# Nanobody mutations against a peptidase C39 domain-containing protein

The target is a peptidase C39 domain-containing protein from the FCB group.

Target sequence: MVKKFAIKQPKPQAAVIGKPQERIVFGFSELRPYSYVNCHNDSSFFISFFERLKKLSSLDWNTVNTSARHSFGFEKMQADSLTAAAKQHVPVGMTSLMVFRASGDNHVFLGYRDNNVFQVIFIEYNFGDVYFHGKK

Starting nanobody, numbered sequentially: QVQLVETGGGLVQAGGSLRLSCAASGNISSINIMGWFRQAPGKQRELVAAINSRGNTYYADSVKGRFTISRDNTKGSVYLQMNSLKPEDTAVYYCAASSEGFRKERDAYWGRGTQVTVSS

Predicted structure:
Amino acid sequence: MVKKFAIKQPKPQAAVIGKPQERIVFGFSELRPYSYVNCHNDSSFFISFFERLKKLSSLDWNTVNTSARHSFGFEKMQADSLTAAAKQHVPVGMTSLMVFRASGDNHVFLGYRDNNVFQVIFIEYNFGDVYFHGKK
Amino acid sequence: QVQLVETGGGLVQAGGSLRLSCAASGNISSINIMGWFRQAPGKQRELVAAINSRGNTYYADSVKGRFTISRDNTKGSVYLQMNSLKPEDTAVYYCAASSEGFRKERDAYWGRGTQVTVSS
């Protein structure tokens, strides 16, 4: 009598199934018309920002979560530490935001993660429109 | 190059007021953010207040409601009105200016500082 041996199927690889779901997608449906709307005659700012988004969109959230702020990572920021003007634009009930570098070393964009989508709330064009980077 | 000169420091009794002024000269068109830092003996320099070219302001929690930062759009000057002064406000106050912010000290121009002493 020959016993039937079931071939164990490999577990679905989290990397295979999860990678399209884990890649960063940027959403702008919650973008506030604040700060970036003051960009007049500075197309190089937006070109640099789009190149940054292009690079970040090639990464997954695991890479971003383990990266340093000066590389591909982010900082967390309390909504209460924003400027008074920017606080008026923060979604109701939001207490913290994630901060990514937008262009060069010092421009930032801010928002929150919803599943694999990063919802952009602010794109800071004039330094100090949204928050002041002082010594902490 | 930008040069910053602070004035208005001095000795004042607790509960009193002082107004600090900072005049910028040189290539001031490149300045976006101006602010005031302070350093008490044995402590790290801390940001007290800042203002950008659009008038957005920041205040440290320890000074909110007592200090007001402002700038003169025509002179390139920044001011710090300090009311209800406390002994813990005693420090050397430094004016700072930057095109992009105060993330690194080398990214900013600094004044020499002005002493503020608050006594009871």

All structures and outcomes here are computed, with designs judged by predicted interface scores instead of measured affinities.

## The CDR loops

Step 1. The starting binder, our initial reference, has no reliable pose from which to read contacts. What does p.Asn52Asp + p.Tyr58Phe + p.Phe102Leu do?

Result: The variant is inferior by the score and is dropped. It also lacks a dependable pose, so contacts cannot explain the difference.

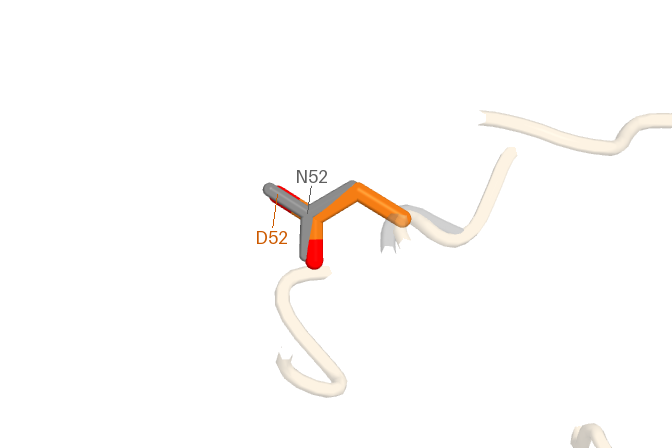
Close-up of p.Asn52Asp, with the old binder laid onto the new pose and no target residue near enough to draw; close-ups show old side chains gray, new ones orange and target residues blue. Only one of the repeated predictions is pictured each time, with dashes for its possible hydrogen bonds; a bond that most other predictions lack is treated as absent in the text.

Step 2. With the contacts of binder Asn32 (CDR1) and Glu100 (CDR3) still unknown, how does p.Asn32Gln + p.Glu100Arg fare?

Result: The pair is expected to help and becomes the reference. A pose emerges in which Gln32 grazes target Asn126 and Phe127, while Arg100 forms a backbone hydrogen bond with target Asn106. Either the longer amide or the charge reversal could be responsible.

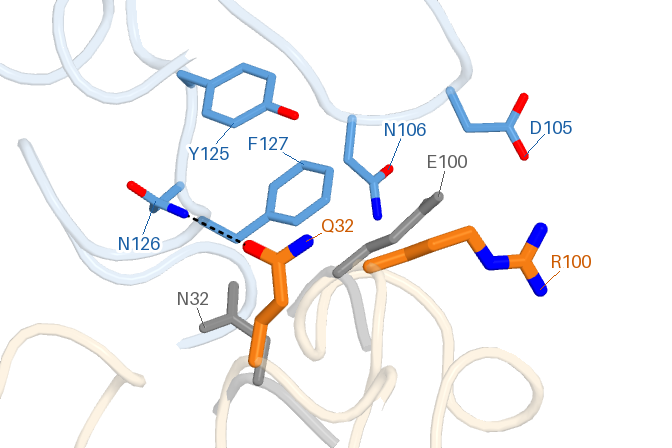
The mutations p.Asn32Gln + p.Glu100Arg near target Asn106, Asn126 and Phe127.

## CDR2 and the surrounding face

Step 3. In CDR2, Ser53 brushes target Asn126, and Arg54 packs against Asn126 and the helical Asn38, hydrogen-bonding to the latter. Lys104 in CDR3 has no lasting contact. What follows from p.Ser53Ile + p.Arg54Asn + p.Lys104Glu?

Result: This design is superior by the score, and all three mutations are kept. Ile53 rests against Asn126, and Asn54 hydrogen-bonds to target Asn126 and Asp129. Glu104 remains free, while binder Arg103 comes near the like-charged target Arg101. Added packing and a compact amide may suit this loop, though their shares cannot be separated.

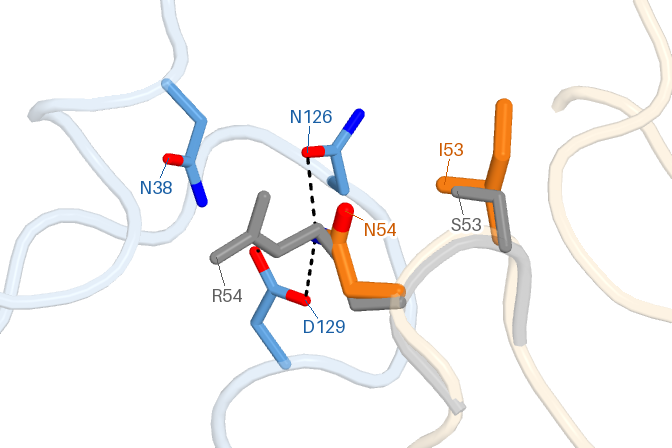
The mutations p.Ser53Ile + p.Arg54Asn with target Asn38, Asn126 and Asp129.

Step 4. Binder Tyr58 in CDR2 lies against target Phe132 and Lys135, whereas Ala108 in CDR3 makes no stable contact. How does p.Tyr58His + p.Ala108Ile compare?

Result: The score rates it superior, making it the reference. His58 keeps only the Phe132 contact. Binder Leu47, in the framework, and Phe102 now meet Phe132, while Asn52 and Asn56 leave it. The smaller ring may let Phe132 settle among hydrophobic partners, although Ile108, still out of contact, could contribute indirectly.

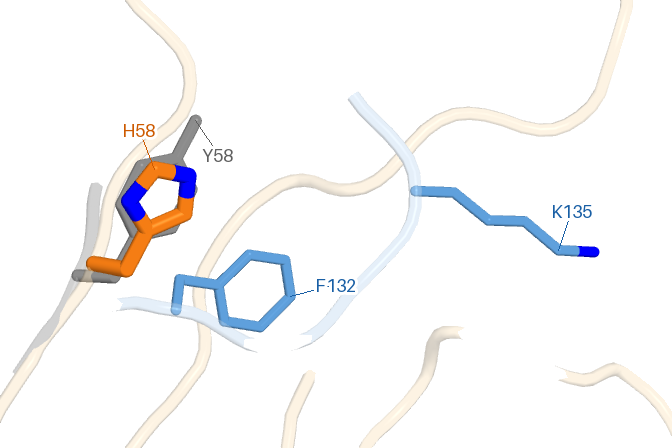
The mutation p.Tyr58His beside target Phe132 and Lys135.

Step 5. Binder Asn54 hydrogen-bonds to target Asn126 and Asp129. What is the effect of p.Asn54Gly?

Result: It is expected to hurt greatly, so Asn54 stays. Glycine only skims Asp129, both bonds vanish, and binder Gln32 loses its own bond to Asn126. This single mutation suggests that the amide at 54 supports a wider polar network.

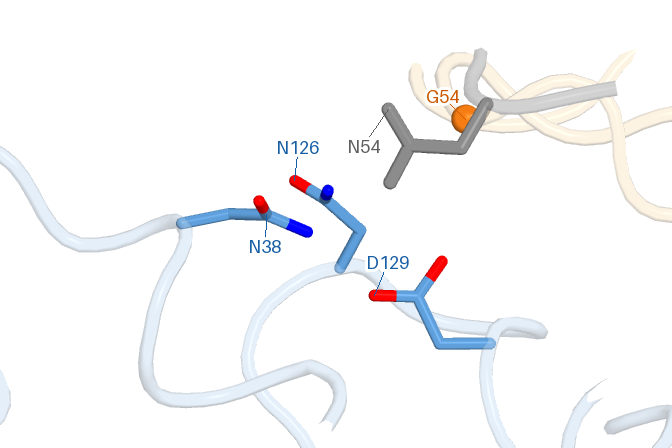
The mutation p.Asn54Gly with target Asn38, Asn126 and Asp129.

Step 6. Binder Ser99 in CDR3 makes glancing contact with target Phe127. Does p.Ser99Gly matter?

Result: The two designs are about level by the score, and the reference is unchanged. Glycine touches Phe127 just as lightly, so the serine hydroxyl probably adds little.

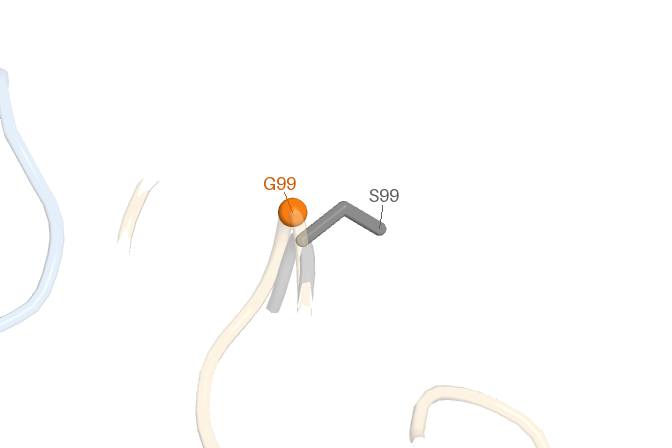
The mutation p.Ser99Gly, with no target residue close enough to draw.

Step 7. Binder Gln32 hydrogen-bonds to target Asn126 and leans on Phe127, His58 meets Phe132, and Asp107 in CDR3 grazes target Asn106. What happens with p.Gln32Asn + p.His58Tyr + p.Asp107Pro?

Result: The combination is inferior by the score and is set aside. The pose moves, Asn32 bonds to the Phe127 backbone instead, and Pro107 has no lasting contact. Tyr58 still meets Phe132, but binder Leu47 and Phe102 lose it, and Asn52 stops packing against target Gly128. This fits a preference for histidine at 58, without isolating it.

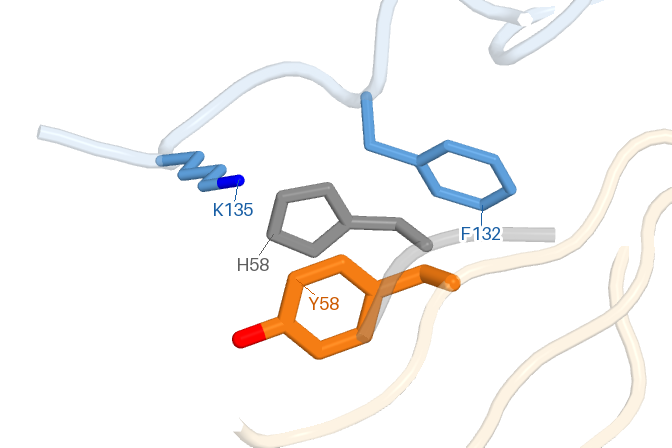
The mutation p.His58Tyr beside target Phe132 and Lys135.

Step 8. Binder Asn54 links target Asn126 and Asp129, and Ser99 brushes Phe127. How does p.Asn54Tyr + p.Ser99Val fare?

Result: By the score it is far inferior, and the reference stands. Tyr54 lies against Asn126 without either hydrogen bond, while Val99 only brushes Phe127. In a shifted pose, binder Gln32 loses its bond to Asn126 and its packing on Phe127. Binder Ile33 meets Phe127, Asn52 meets Phe132, and Leu47 trades Phe132 for His133. A bulky ring seems a poor substitute for the amide, though valine may share the blame.

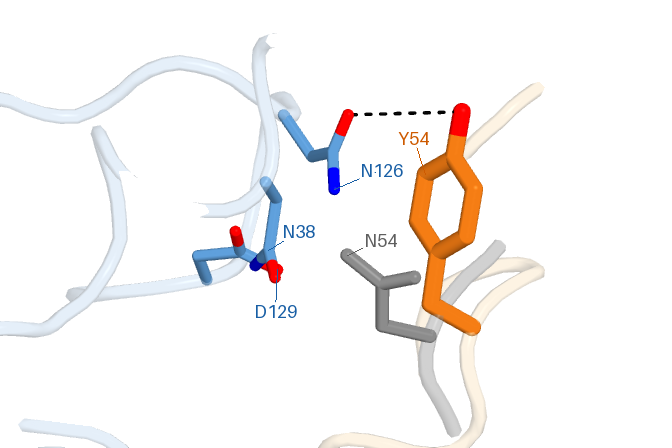
The mutation p.Asn54Tyr with target Asn38, Asn126 and Asp129.

## CDR3 and its neighbours

Step 9. Binder Asn56 in CDR2 hydrogen-bonds to target Tyr34 and Asp129 and rests on Thr83. Arg100 has its backbone bond with target Asn106, and Phe102 packs against Phe132 while pairing backbones with His133. What does p.Asn56Gly + p.Arg100Gln + p.Phe102Gln do?

Result: These mutations are expected to hurt severely and are discarded. No reliable pose remains. Removing an amide, a charge and an aromatic ring together may weaken several anchors, but their individual costs are unknown.

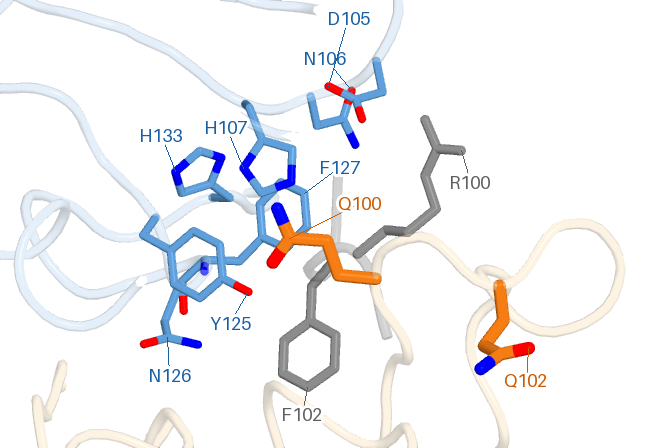
The mutations p.Arg100Gln + p.Phe102Gln, laid onto the earlier design's pose, near target Asn106, Phe127 and His133.

Step 10. Binder Asn54 bonds to target Asn126 and Asp129. Arg103 forms a salt bridge with target Glu75, sits near the like-charged Arg69, and pairs backbones with His133. How does p.Asn54Trp + p.Arg103Tyr compare?

Result: The variant is far inferior by the score and is not kept. Its placement is uncertain. Tryptophan probably cannot reproduce the bonds of Asn54, and tyrosine cannot form a salt bridge, so either mutation could be costly.

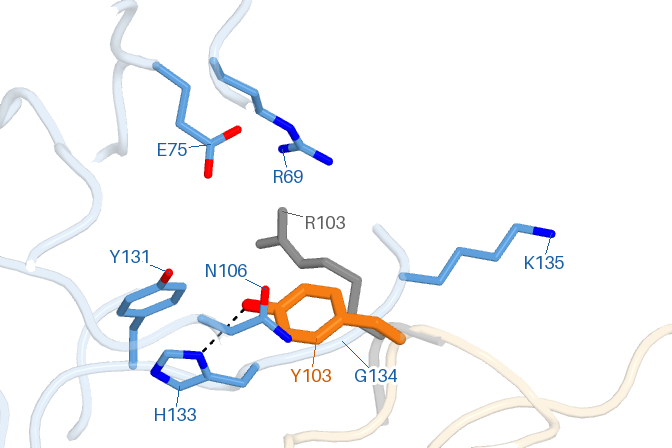
The mutation p.Arg103Tyr near target Arg69, Glu75 and His133.

Step 11. Binder Arg106 in CDR3 has no persistent contact with the target. What comes of p.Arg106Asp?

Result: The mutation is expected to help and joins the reference. Asp106 only grazes target Asn106 and His133, but binder Glu105 gains a salt bridge with target Arg69. Binder Arg103 gains packing against Gly134 and loses its backbone bond with His133. The benefit is probably indirect, with a less positive CDR3 sitting more comfortably near Arg69.

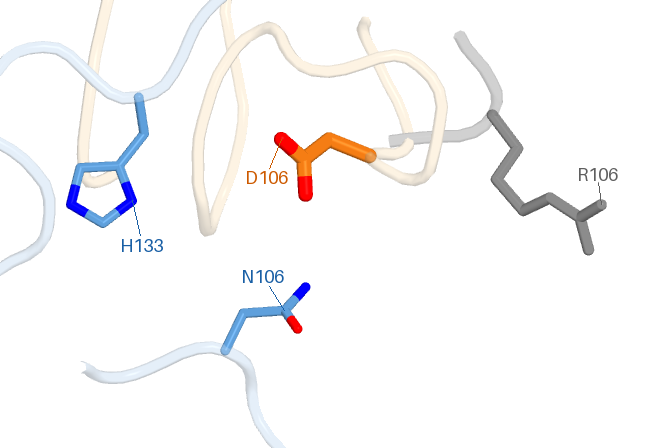
The mutation p.Arg106Asp, with the old binder laid onto the new pose, near target Asn106 and His133.

## CDR1 and the adjoining loops

Step 12. Binder Gln32 engages target Asn126 and Phe127, and Arg100 now lies against Phe127 too. Asn56 bonds to target Tyr34 and Asp129 and packs against Thr83 and Asp129. What is the effect of p.Gln32Tyr + p.Asn56Tyr + p.Arg100Ile?

Result: The score marks it as far inferior, so the reference holds. The model finds no dependable pose. Rings may crowd sites suited to amides, though the change at 100 could also matter.

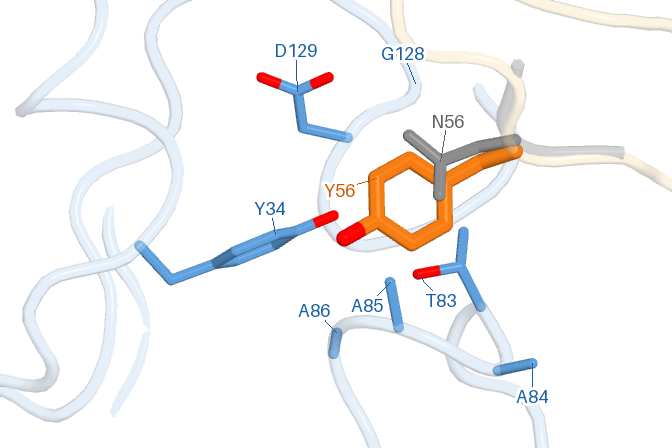
The mutation p.Asn56Tyr, laid onto the earlier design's pose, near target Tyr34, Thr83 and Asp129.

Step 13. Binder Gln32 bonds to target Asn126 and leans on Phe127, while Asp106 skims target Asn106 and His133. How does p.Gln32Tyr + p.Asp106Tyr fare?

Result: A large loss is expected, and neither mutation is kept. Again the binder cannot be placed reliably. Tyr32 is common to both this variant and the previous one, but it is never tested alone, and the acid at 106 is also gone.

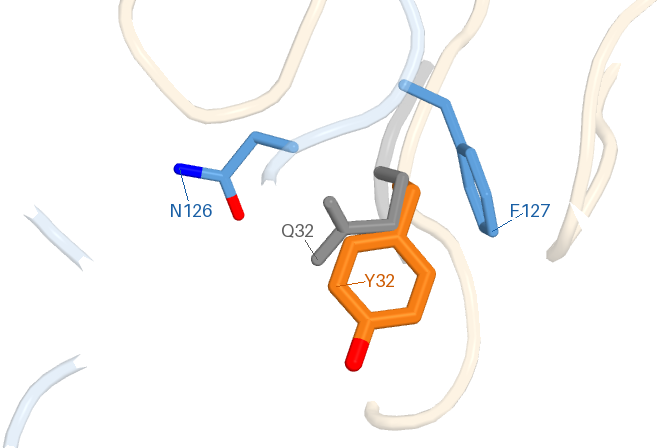
The mutation p.Gln32Tyr beside target Asn126 and Phe127.

Step 14. Binder Ile53 rests on target Asn126, and Glu104 now brushes Lys135. What does p.Ile53His + p.Glu104Asp do?

Result: This pair is far inferior by the score and is dropped. His53 still meets Asn126, and Asp104 gains salt bridges with target Arg69 and Arg101. However, the pose shifts, and binder Gln32 and Asn54 both lose their bonds to Asn126. Binder Ile33, Leu47 and Asn52 rearrange as in step 8. The new salt bridges apparently cannot make up for the disturbed network.

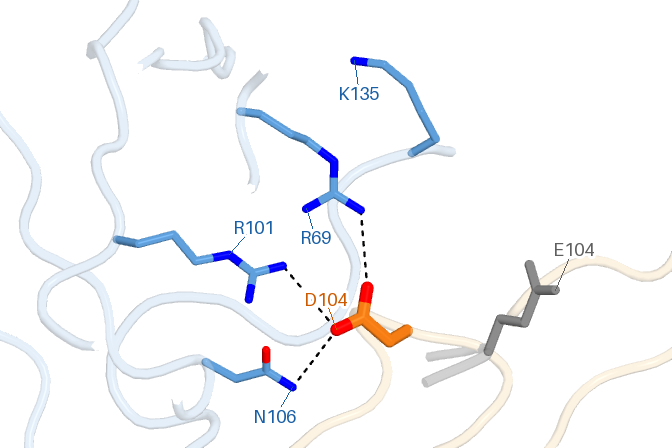
The mutation p.Glu104Asp with target Arg69, Arg101, Asn106 and Lys135.

Step 15. Binder Gln32 and Asn54 both bond to target Asn126, and also engage Phe127 and Asp129, respectively. Arg103 lies against target His133 and Gly134, near Arg69. What follows from p.Gln32Val + p.Asn54Tyr + p.Arg103Met?

Result: The set is expected to hurt badly, leaving the reference in place. No trustworthy pose is found. Methionine removes a possible repulsion with Arg69, but losing both amides probably outweighs any relief.

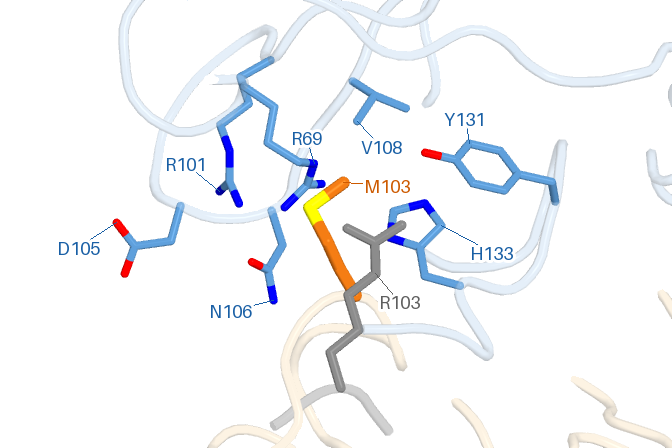
The mutation p.Arg103Met near target Arg69, Arg101 and His133.

Step 16. Binder Gln32 holds target Asn126 and Phe127, His58 meets Phe132, and Asp106 grazes target Asn106 and His133. How does p.Gln32Asn + p.His58Lys + p.Asp106Tyr compare?

Result: It is far inferior by the score and is not adopted. Asn32 packs against Phe127 and bonds to its backbone, apparently too short to keep the Asn126 bond. Lys58 still meets Phe132, and Tyr106 keeps the same light contacts. Binder Asn52 and Asn56 replace Leu47 and Phe102 on Phe132, and the salt bridge from Glu105 to target Arg69 disappears. The contact gains of steps 4 and 11 are thus undone, which may explain the drop.

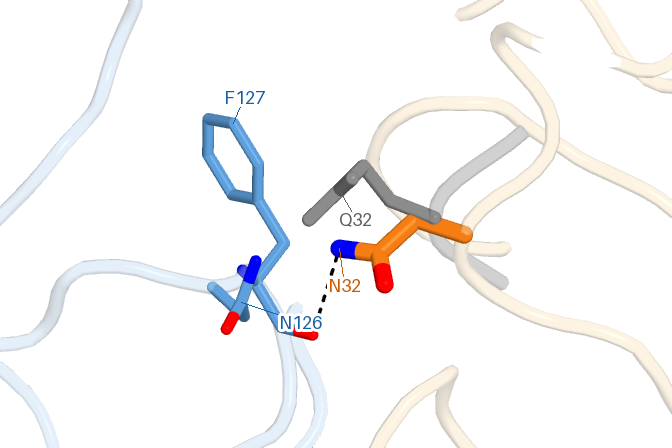
The mutation p.Gln32Asn beside target Asn126 and Phe127.

## What this target wants from a binder

The best design is the reference from step 11, far superior to the start by the score and with a confidently predicted interface. It carries p.Asn32Gln + p.Ser53Ile + p.Arg54Asn + p.Tyr58His + p.Glu100Arg + p.Lys104Glu + p.Arg106Asp + p.Ala108Ile.

Final sequence: QVQLVETGGGLVQAGGSLRLSCAASGNISSIQIMGWFRQAPGKQRELVAAININGNTHYADSVKGRFTISRDNTKGSVYLQMNSLKPEDTAVYYCAASSRGFREEDDIYWGRGTQVTVSS

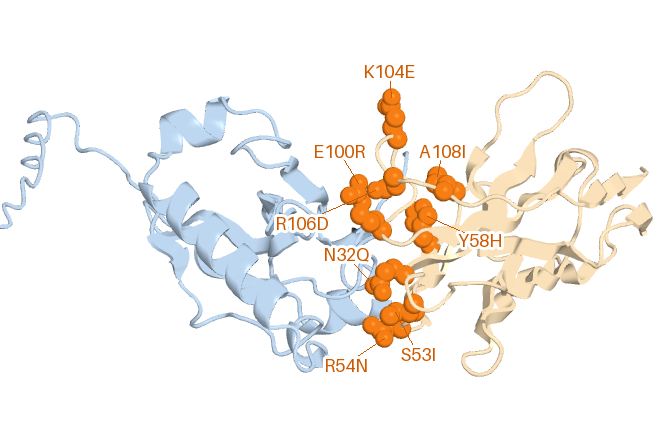
The whole final complex, with the target pale blue, the binder pale orange and side chains that differ from the start as orange spheres.

The predictions favor amides facing the target loop from Asn126 to Asp129: binder Gln32, Asn52, Asn54 and Asn56, with Asn54 the best supported. Beside them, binder Ile53 packs against Asn126 and Arg100 against Phe127. Target Phe132 appears to prefer a largely hydrophobic cradle of binder Ile33, Leu47, Ala50, His58 and Phe102. In CDR3, the predictions favor aspartate at 106, with Glu105 pairing with target Arg69 and Arg103 lying along His133 and Gly134.

They disfavor glycine at 54 and, on evidence from combined mutations only, aromatic rings at 32, 54, 56 and 106. They also argue against pursuing new salt bridges at the expense of the hydrogen bonds to target Asn126.